Interviewer: The target is a YbaB/EbfC family DNA-binding protein from Nocardiaceae: MTHARTTELDALVGRVQHRLDILRETHEQLDRIRFRVTSPDNLVTVVADGSGAMVELELAENLRSVSARRLSSTIATVAADAALAALDQREAILQSLQASLTDS

The starting binder is a nanobody: QVQLQESGGGLVQAGGSLRLSCAASGFTFSLYMMGWYRQAPGKEREFVAAIFRTGSTLYADSVKGRFTISRDNAKNTVYLQMNSLKPEDTAVYYCAAWRATYTGSKEYWGQGTQVTVSS

Predicted structure:
Amino acid sequence: MTHARTTELDALVGRVQHRLDILRETHEQLDRIRFRVTSPDNLVTVVADGSGAMVELELAENLRSVSARRLSSTIATVAADAALAALDQREAILQSLQASLTDS
Amino acid sequence: QVQLQESGGGLVQAGGSLRLSCAASGFTFSLYMMGWYRQAPGKEREFVAAIFRTGSTLYADSVKGRFTISRDNAKNTVYLQMNSLKPEDTAVYYCAAWRATYTGSKEYWGQGTQVTVSS
Repeated sequence: MTHARTTELDALVGRVQHRLDILRETHEQLDRIRFRVTSPDNLVTVVADGSGAMVELELAENLRSVSARRLSSTIATVAADAALAALDQREAILQSLQASLTDS
Repeated sequence: QVQLQESGGGLVQAGGSLRLSCAASGFTFSLYMMGWYRQAPGKEREFVAAIFRTGSTLYADSVKGRFTISRDNAKNTVYLQMNSLKPEDTAVYYCAAWRATYTGSKEYWGQGTQVTVSS
């Protein structure tokens, strides 16, 4: 191996490692997505993950004066809002990845 | 600079109607849930009505059927139509905007508008 060949290989390895670091950082960002949304009446809290899935549901302790219909409508609405927020963040992260990989 | 500016408050007889408006600036209005809260003297602030990004609405039981919340994203404005007003509705009414973020929520509040319902 000549000296020039070794330098070219080191540069190639460096470029590959940089792109892998970008992908690893992006994966970590996606894994950390959590959006906590509480209803305006403070009765319902939902946490959504980066897929939009509900991973936590919390209900207020005093629900005796709340109809089942109102409670289920509130849960559905809050869960939808949390999922939309999480998917918006996922999209922003993926757009940032695309920009990083095309910046060369 | 975020601003929420309420208007439309005043004095009205029981059984009457008022329409509150809240003009918003300084944030992307269509991404926020908008709502109305109220506070009577010596009492805690309480939820009145909200309208989500999706257009879905939520009302406190004490106002359901009498109040209607709506939004106009083109005008960055949320409205509260208040019908069949009662003396118990007397309060300062606050406009609020709210959005979930990764680490919590962002919320903004207006300065409030007085609504007084006489018997």

Where do they meet?

Designer: The site spans the target's F35 to V37 strand, the loop carrying P40 and D41, and a helical face from R70 to Q89. Binder residues M33, F47, A50 and F52 gather around target P40, and binder Y37 hydrogen-bonds to its backbone. Binder R53 and D61 form salt bridges with target D88 and R70, respectively. Numbering is sequential along each chain and follows no antibody scheme. All structures and binding effects here are computed, not measured.

Interviewer: What does W98P do alongside a second CDR3 proline, as W98->P + Y102->P?

Designer: The pair is predicted to bind worse than the start, which remains our reference, the best design so far. Binder W98 has no stable contact, but Y102 lies against target R32, I33 and F35 and hydrogen-bonds to the R32 backbone. The variant cannot be placed reliably. Prolines may reshape the loop, though this step cannot separate their effects.

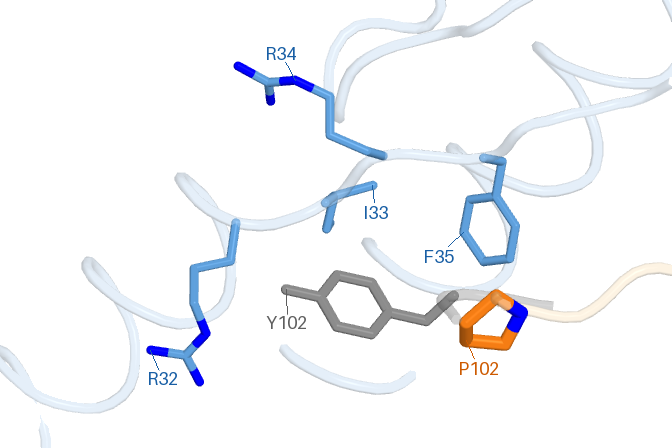
Y102->P overlaid on the earlier pose near target R32, I33 and F35, with the old side chain gray, the new one orange and target residues blue. Throughout, dashed lines are the polar contacts of just the one model drawn; only those that persist from model to model count as bonds in the text.

Interviewer: And W98->L alone?

Designer: Predicted binding is about the same, so the reference stays. Neither side chain makes a lasting contact with the target, which may be why the large ring is dispensable in this design.

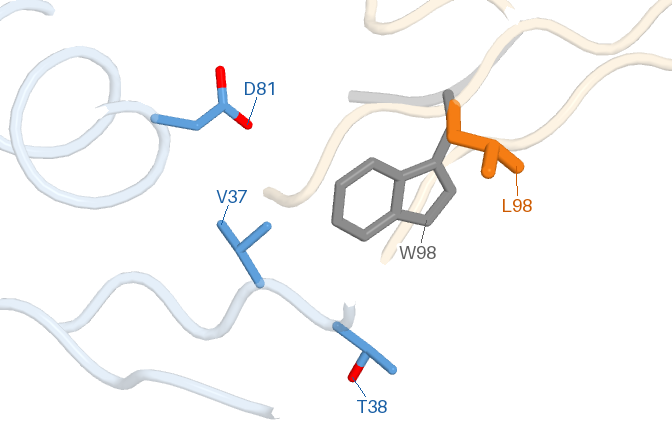
W98->L near target V37, T38 and D81.

Interviewer: What about T101->I, also in CDR3?

Designer: It is predicted to bind better and becomes the reference. Threonine grazes target R34 and F35, while isoleucine grazes only F35. A nonpolar side chain may suit that aromatic neighbour, but such light contact hardly explains the gain.

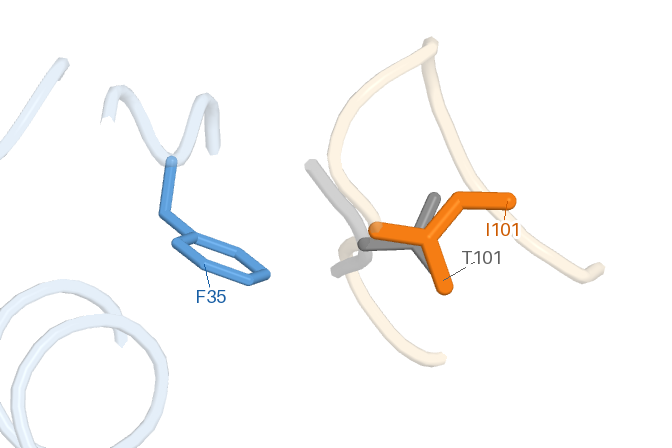
T101->I beside target F35.

Interviewer: How does F52->R in CDR2 fare?

Designer: That variant is predicted to bind far worse. The binder's phenylalanine rests on target P40, T77 and D81, bridging loop and helix, and with arginine no dependable arrangement emerges. Although D81 offers an opposite charge, a flexible, charged chain probably cannot replace the ring's fit.

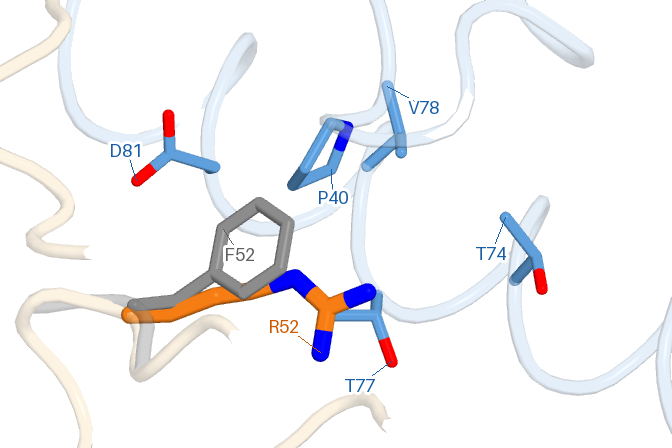
F52->R overlaid on the earlier pose among target P40, T77, V78 and D81.

Interviewer: What happens with A100->P in CDR3?

Designer: It is predicted to bind worse. Alanine touches target F35, and proline reaches V37 and A85 as well. Meanwhile binder L58 shifts from target P40 to T74, and binder W98 picks up P40. The added contacts don't explain the loss; proline's backbone restriction might.

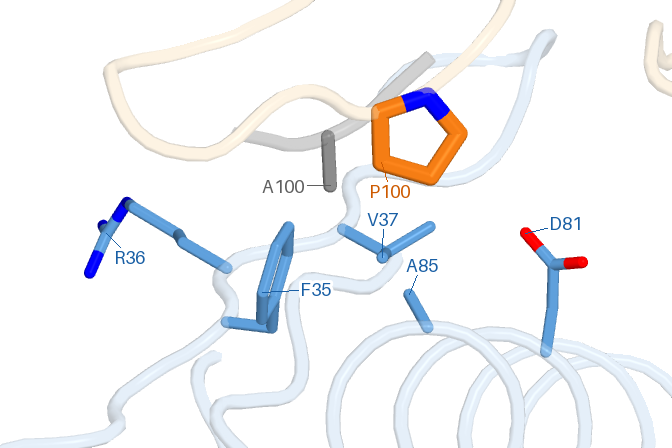
A100->P with target F35, V37 and A85.

Interviewer: And A100->R at the same position?

Designer: With arginine, the design is predicted to bind far worse. Alanine sits against target F35, whereas this variant has no trustworthy placement. Taken with proline, that suggests a preference for a small residue with an ordinary backbone.

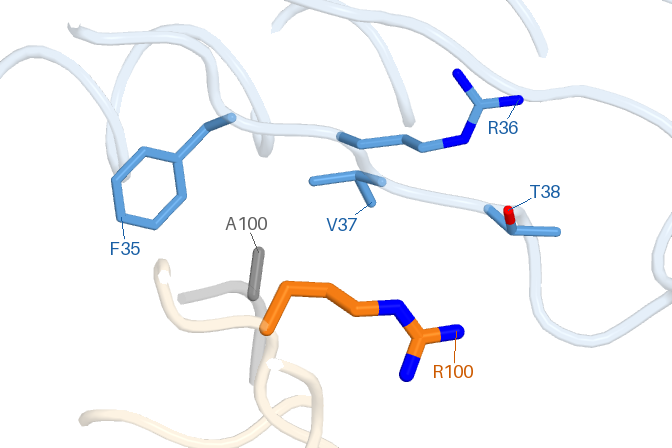
A100->R by target F35, R36, V37 and T38.

Interviewer: What comes of S56->H + Y59->W in CDR2?

Designer: Together they are predicted to bind worse. Binder position 56 still meets target T77, position 59 still skims target R70, and binder L58 adds target T74. These contacts reveal no cause, and neither substitution can be singled out.

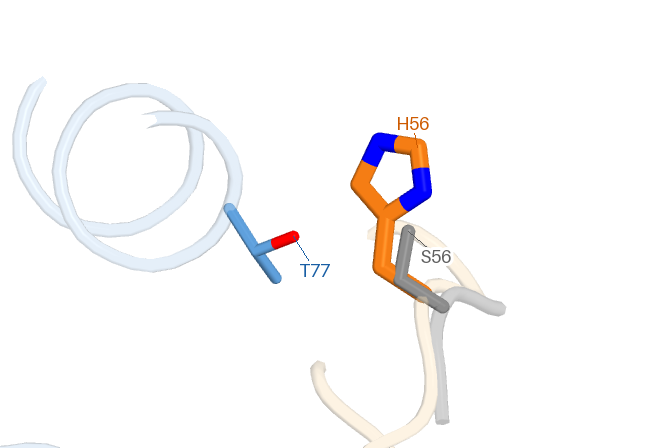
S56->H beside target T77.

Interviewer: Back in CDR3, what does I101->Y do?

Designer: It is predicted to bind far worse. Isoleucine only brushes target F35, yet tyrosine leaves the binder's position uncertain. Perhaps the larger ring is hard to accommodate in this part of the loop.

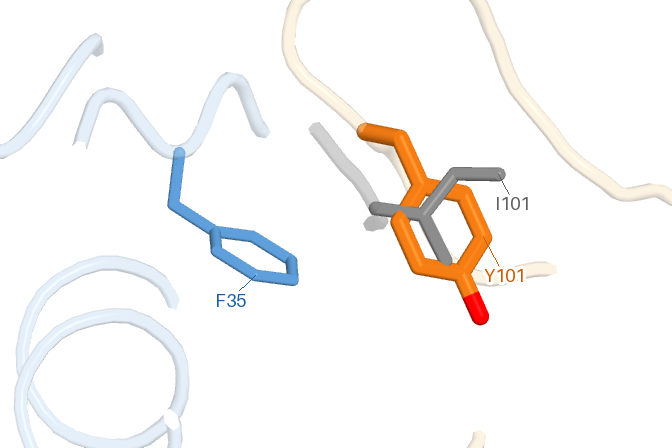
I101->Y near target F35.

Interviewer: How about F52->Y + T103->N, in CDR2 and CDR3?

Designer: This combination is predicted to bind worse. Tyrosine keeps phenylalanine's contacts with target P40, T77 and D81. Asparagine lightly touches target R34, where threonine has no regular partner. Burying tyrosine's hydroxyl could be costly, but either substitution may be responsible.

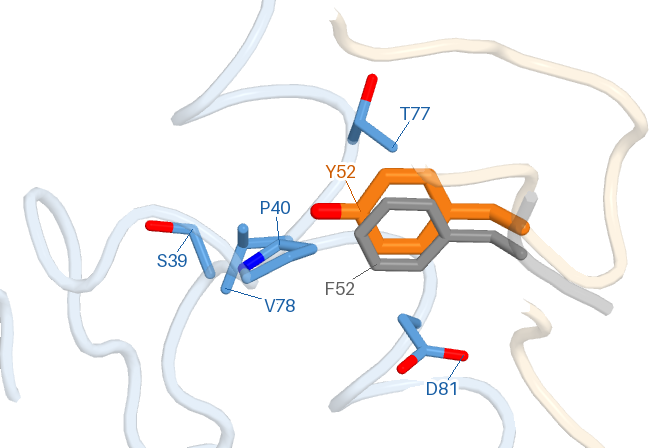
F52->Y among target P40, T77 and D81.

Interviewer: And S56->T + Y59->F in CDR2?

Designer: Conservative as they are, the variant is predicted to bind worse. Binder position 56 gains a methyl group and stays on target T77, while 59 loses a hydroxyl and stays at the fringe of target R70. Binder L58 adds target T74. The contacts leave the decline unexplained.

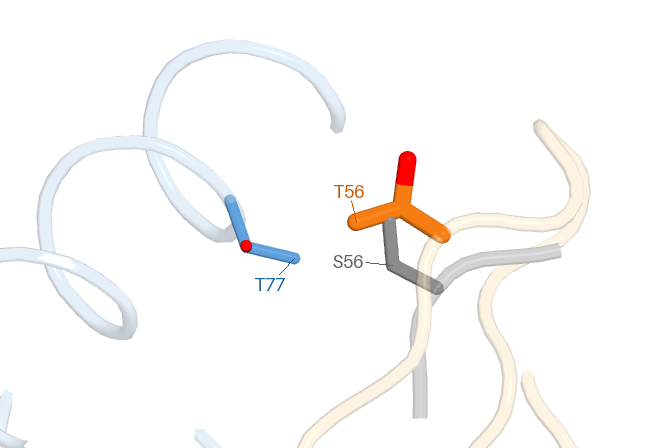
S56->T next to target T77.

Interviewer: What about F29->I + F52->L, in CDR1 and CDR2?

Designer: They are predicted to bind far worse, and no credible complex emerges. Binder F29 has no persistent target contact, whereas F52 covers target P40, T77 and D81. Losing that flat ring is a plausible cause, though replacing F29 could also disturb the nanobody's own packing.

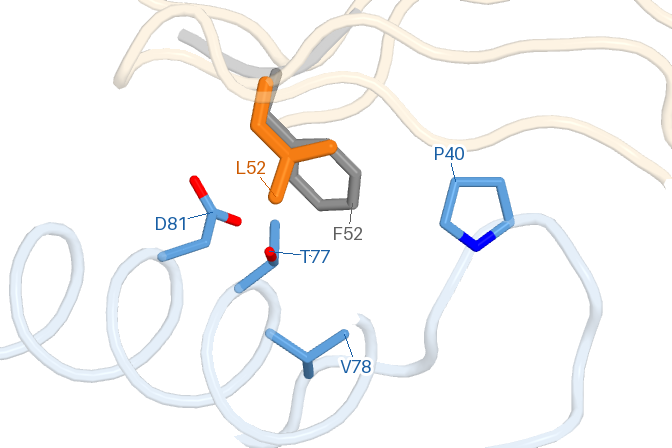
F52->L with target P40, T77, V78 and D81.

Interviewer: How does T54->Y in CDR2 turn out?

Designer: It is predicted to bind far worse. Threonine just reaches target L84, and the tyrosine variant cannot be positioned with confidence. A bulky ring may crowd the helix, so a light contact need not mean spare room.

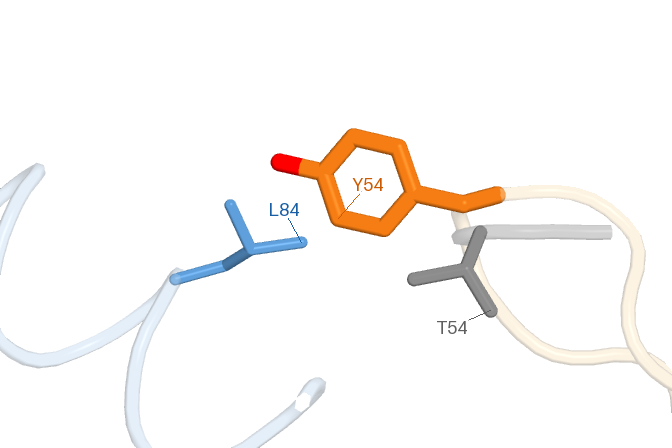
T54->Y overlaid on the earlier pose beside target L84.

Interviewer: What does I101->R do in CDR3?

Designer: Arginine there is predicted to bind worse. It grazes target F35, as isoleucine does, and also target R36, whose like charge may repel it. Binder A100 loses target F35, binder W98 moves from target V37 to P40, binder L58 moves from target P40 to T74, and binder Y102 adds target R34. The cost could lie in that wider rearrangement.

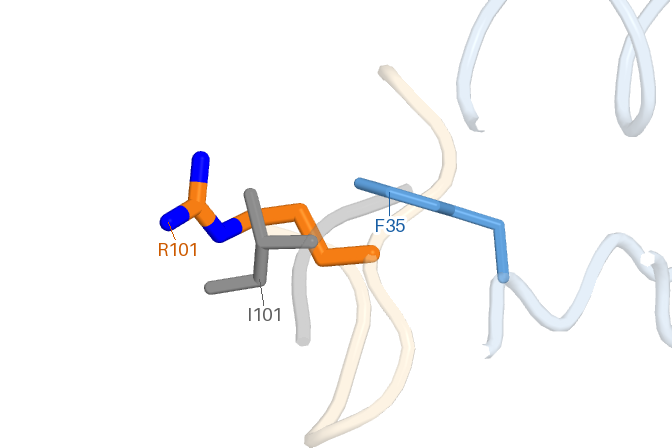
I101->R next to target F35.

Interviewer: And A50->R in CDR2?

Designer: That design is predicted to bind far worse. Alanine's methyl group nestles against target P40, and arginine yields no reliable binding geometry. A long, charged chain probably overfills the largely nonpolar cluster around that proline.

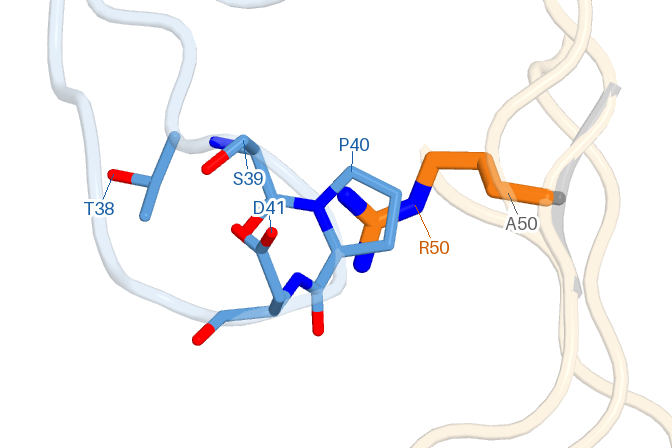
A50->R overlaid on the earlier pose by target S39, P40 and D41.

Interviewer: What follows from L58->T + W98->L, in CDR2 and CDR3?

Designer: The pair is predicted to bind far worse. In the reference, binder L58 contacts target P40 and binder W98 contacts target V37. Both substitutions remove nonpolar surface, and the variant's placement is uncertain. W98->L is neutral in the starting design, but W98 has no stable contact there, so we cannot simply blame L58->T.

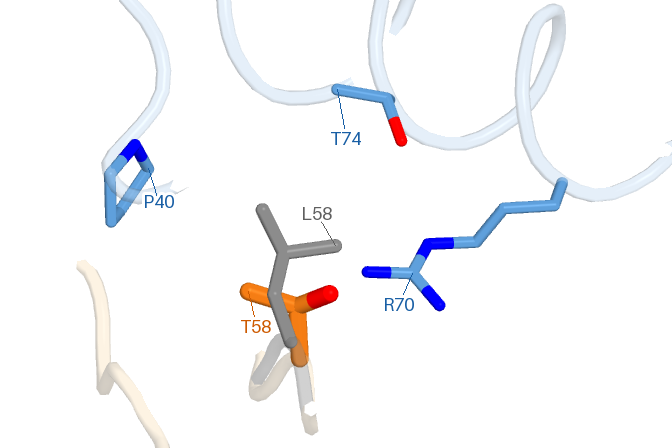
L58->T overlaid on the earlier pose near target P40, R70 and T74.

Interviewer: What about Y102->P by itself in CDR3?

Designer: It is predicted to bind better, and joins T101->I in the reference. Tyrosine at this stage touches target I33, F35 and Q89, while proline keeps only F35. The gain may come from stiffening the loop in a useful shape. It also points to W98->P, or the pairing of prolines, as the trouble in the first step, although that design lacks I101.

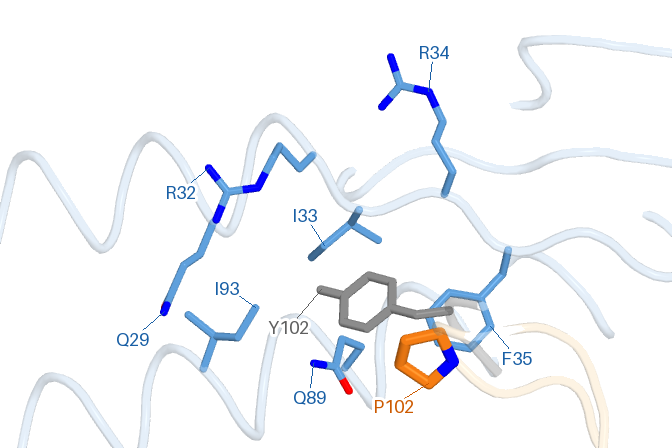
Y102->P with target I33, F35 and Q89.

Interviewer: How does M33->A + Y59->W do, in CDR1 and CDR2?

Designer: This variant is predicted to bind better, so both substitutions are carried forward. Alanine gives up methionine's contact with target P40, and tryptophan, like tyrosine, only skims target R70. Binder W98 gains target P40 and binder L58 gains target T77, while binder A50 and A100 lose target P40 and F35, respectively. A smaller residue at 33 may let W98 approach, but neither substitution is isolated. With S56->H, Y59->W is part of a predicted loss.

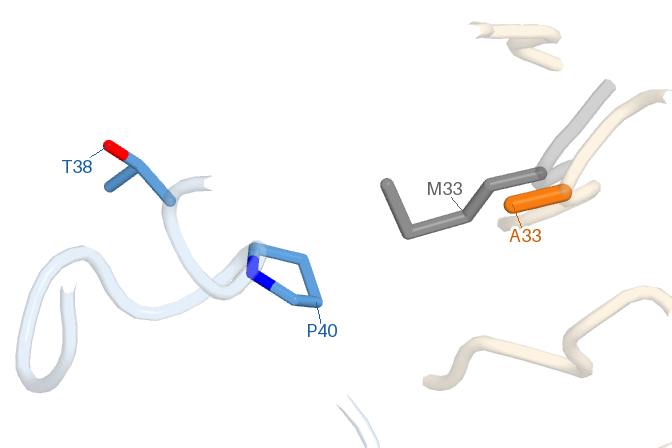
M33->A near target T38 and P40.

Interviewer: And I101->A in CDR3?

Designer: It is predicted to bind worse, so isoleucine stays. The faint contact with target F35 disappears. With threonine, tyrosine and arginine also behind isoleucine, the position seems to prefer a medium-sized nonpolar side chain.

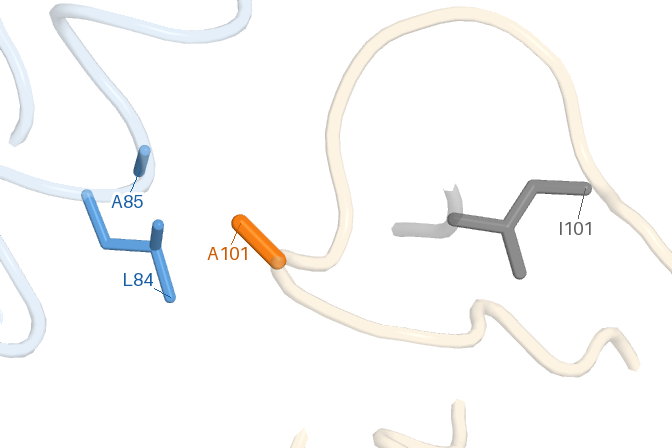
I101->A near target L84 and A85, with the old binder overlaid on the new pose.

Interviewer: Which design comes out best overall?

Designer: The one carrying M33->A + Y59->W + T101->I + Y102->P, which is predicted to bind far better than the start and has a confidently modelled interface. Its sequence is: QVQLQESGGGLVQAGGSLRLSCAASGFTFSLYAMGWYRQAPGKEREFVAAIFRTGSTLWADSVKGRFTISRDNAKNTVYLQMNSLKPEDTAVYYCAAWRAIPTGSKEYWGQGTQVTVSS

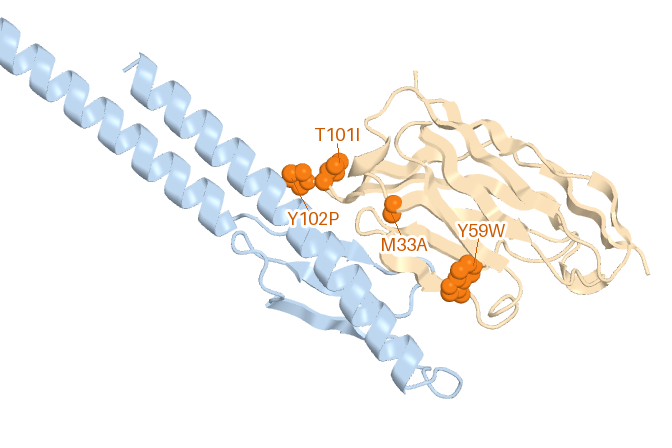
The whole final complex, with the target pale blue, the binder pale orange and side chains that differ from the start as orange spheres.

Interviewer: So what does this target want from a binder?

Designer: The predictions favor an aromatic and nonpolar cradle for target P40, built from binder F47, F52, L58 and W98, with binder Y37 hydrogen-bonding to the proline's backbone. Binder F52, S56 and L58 cover target T77 on the helix. Complementary charges flank that patch: binder R53 and R99 pair with target D88, and binder D61 with target R70. Near target F35, the favored CDR3 has a small alanine at 100, a nonpolar isoleucine at 101 and a rigid proline at 102.

They favor keeping phenylalanine at binder position 52, and avoiding arginine at 50, 52, 100 and 101, tyrosine at 54 and 101, and proline at 100. Alanine at 33 with tryptophan at 59 is supported only as a pair, and the cautions against changing S56 or L58, or placing proline at 98, likewise rest on paired substitutions.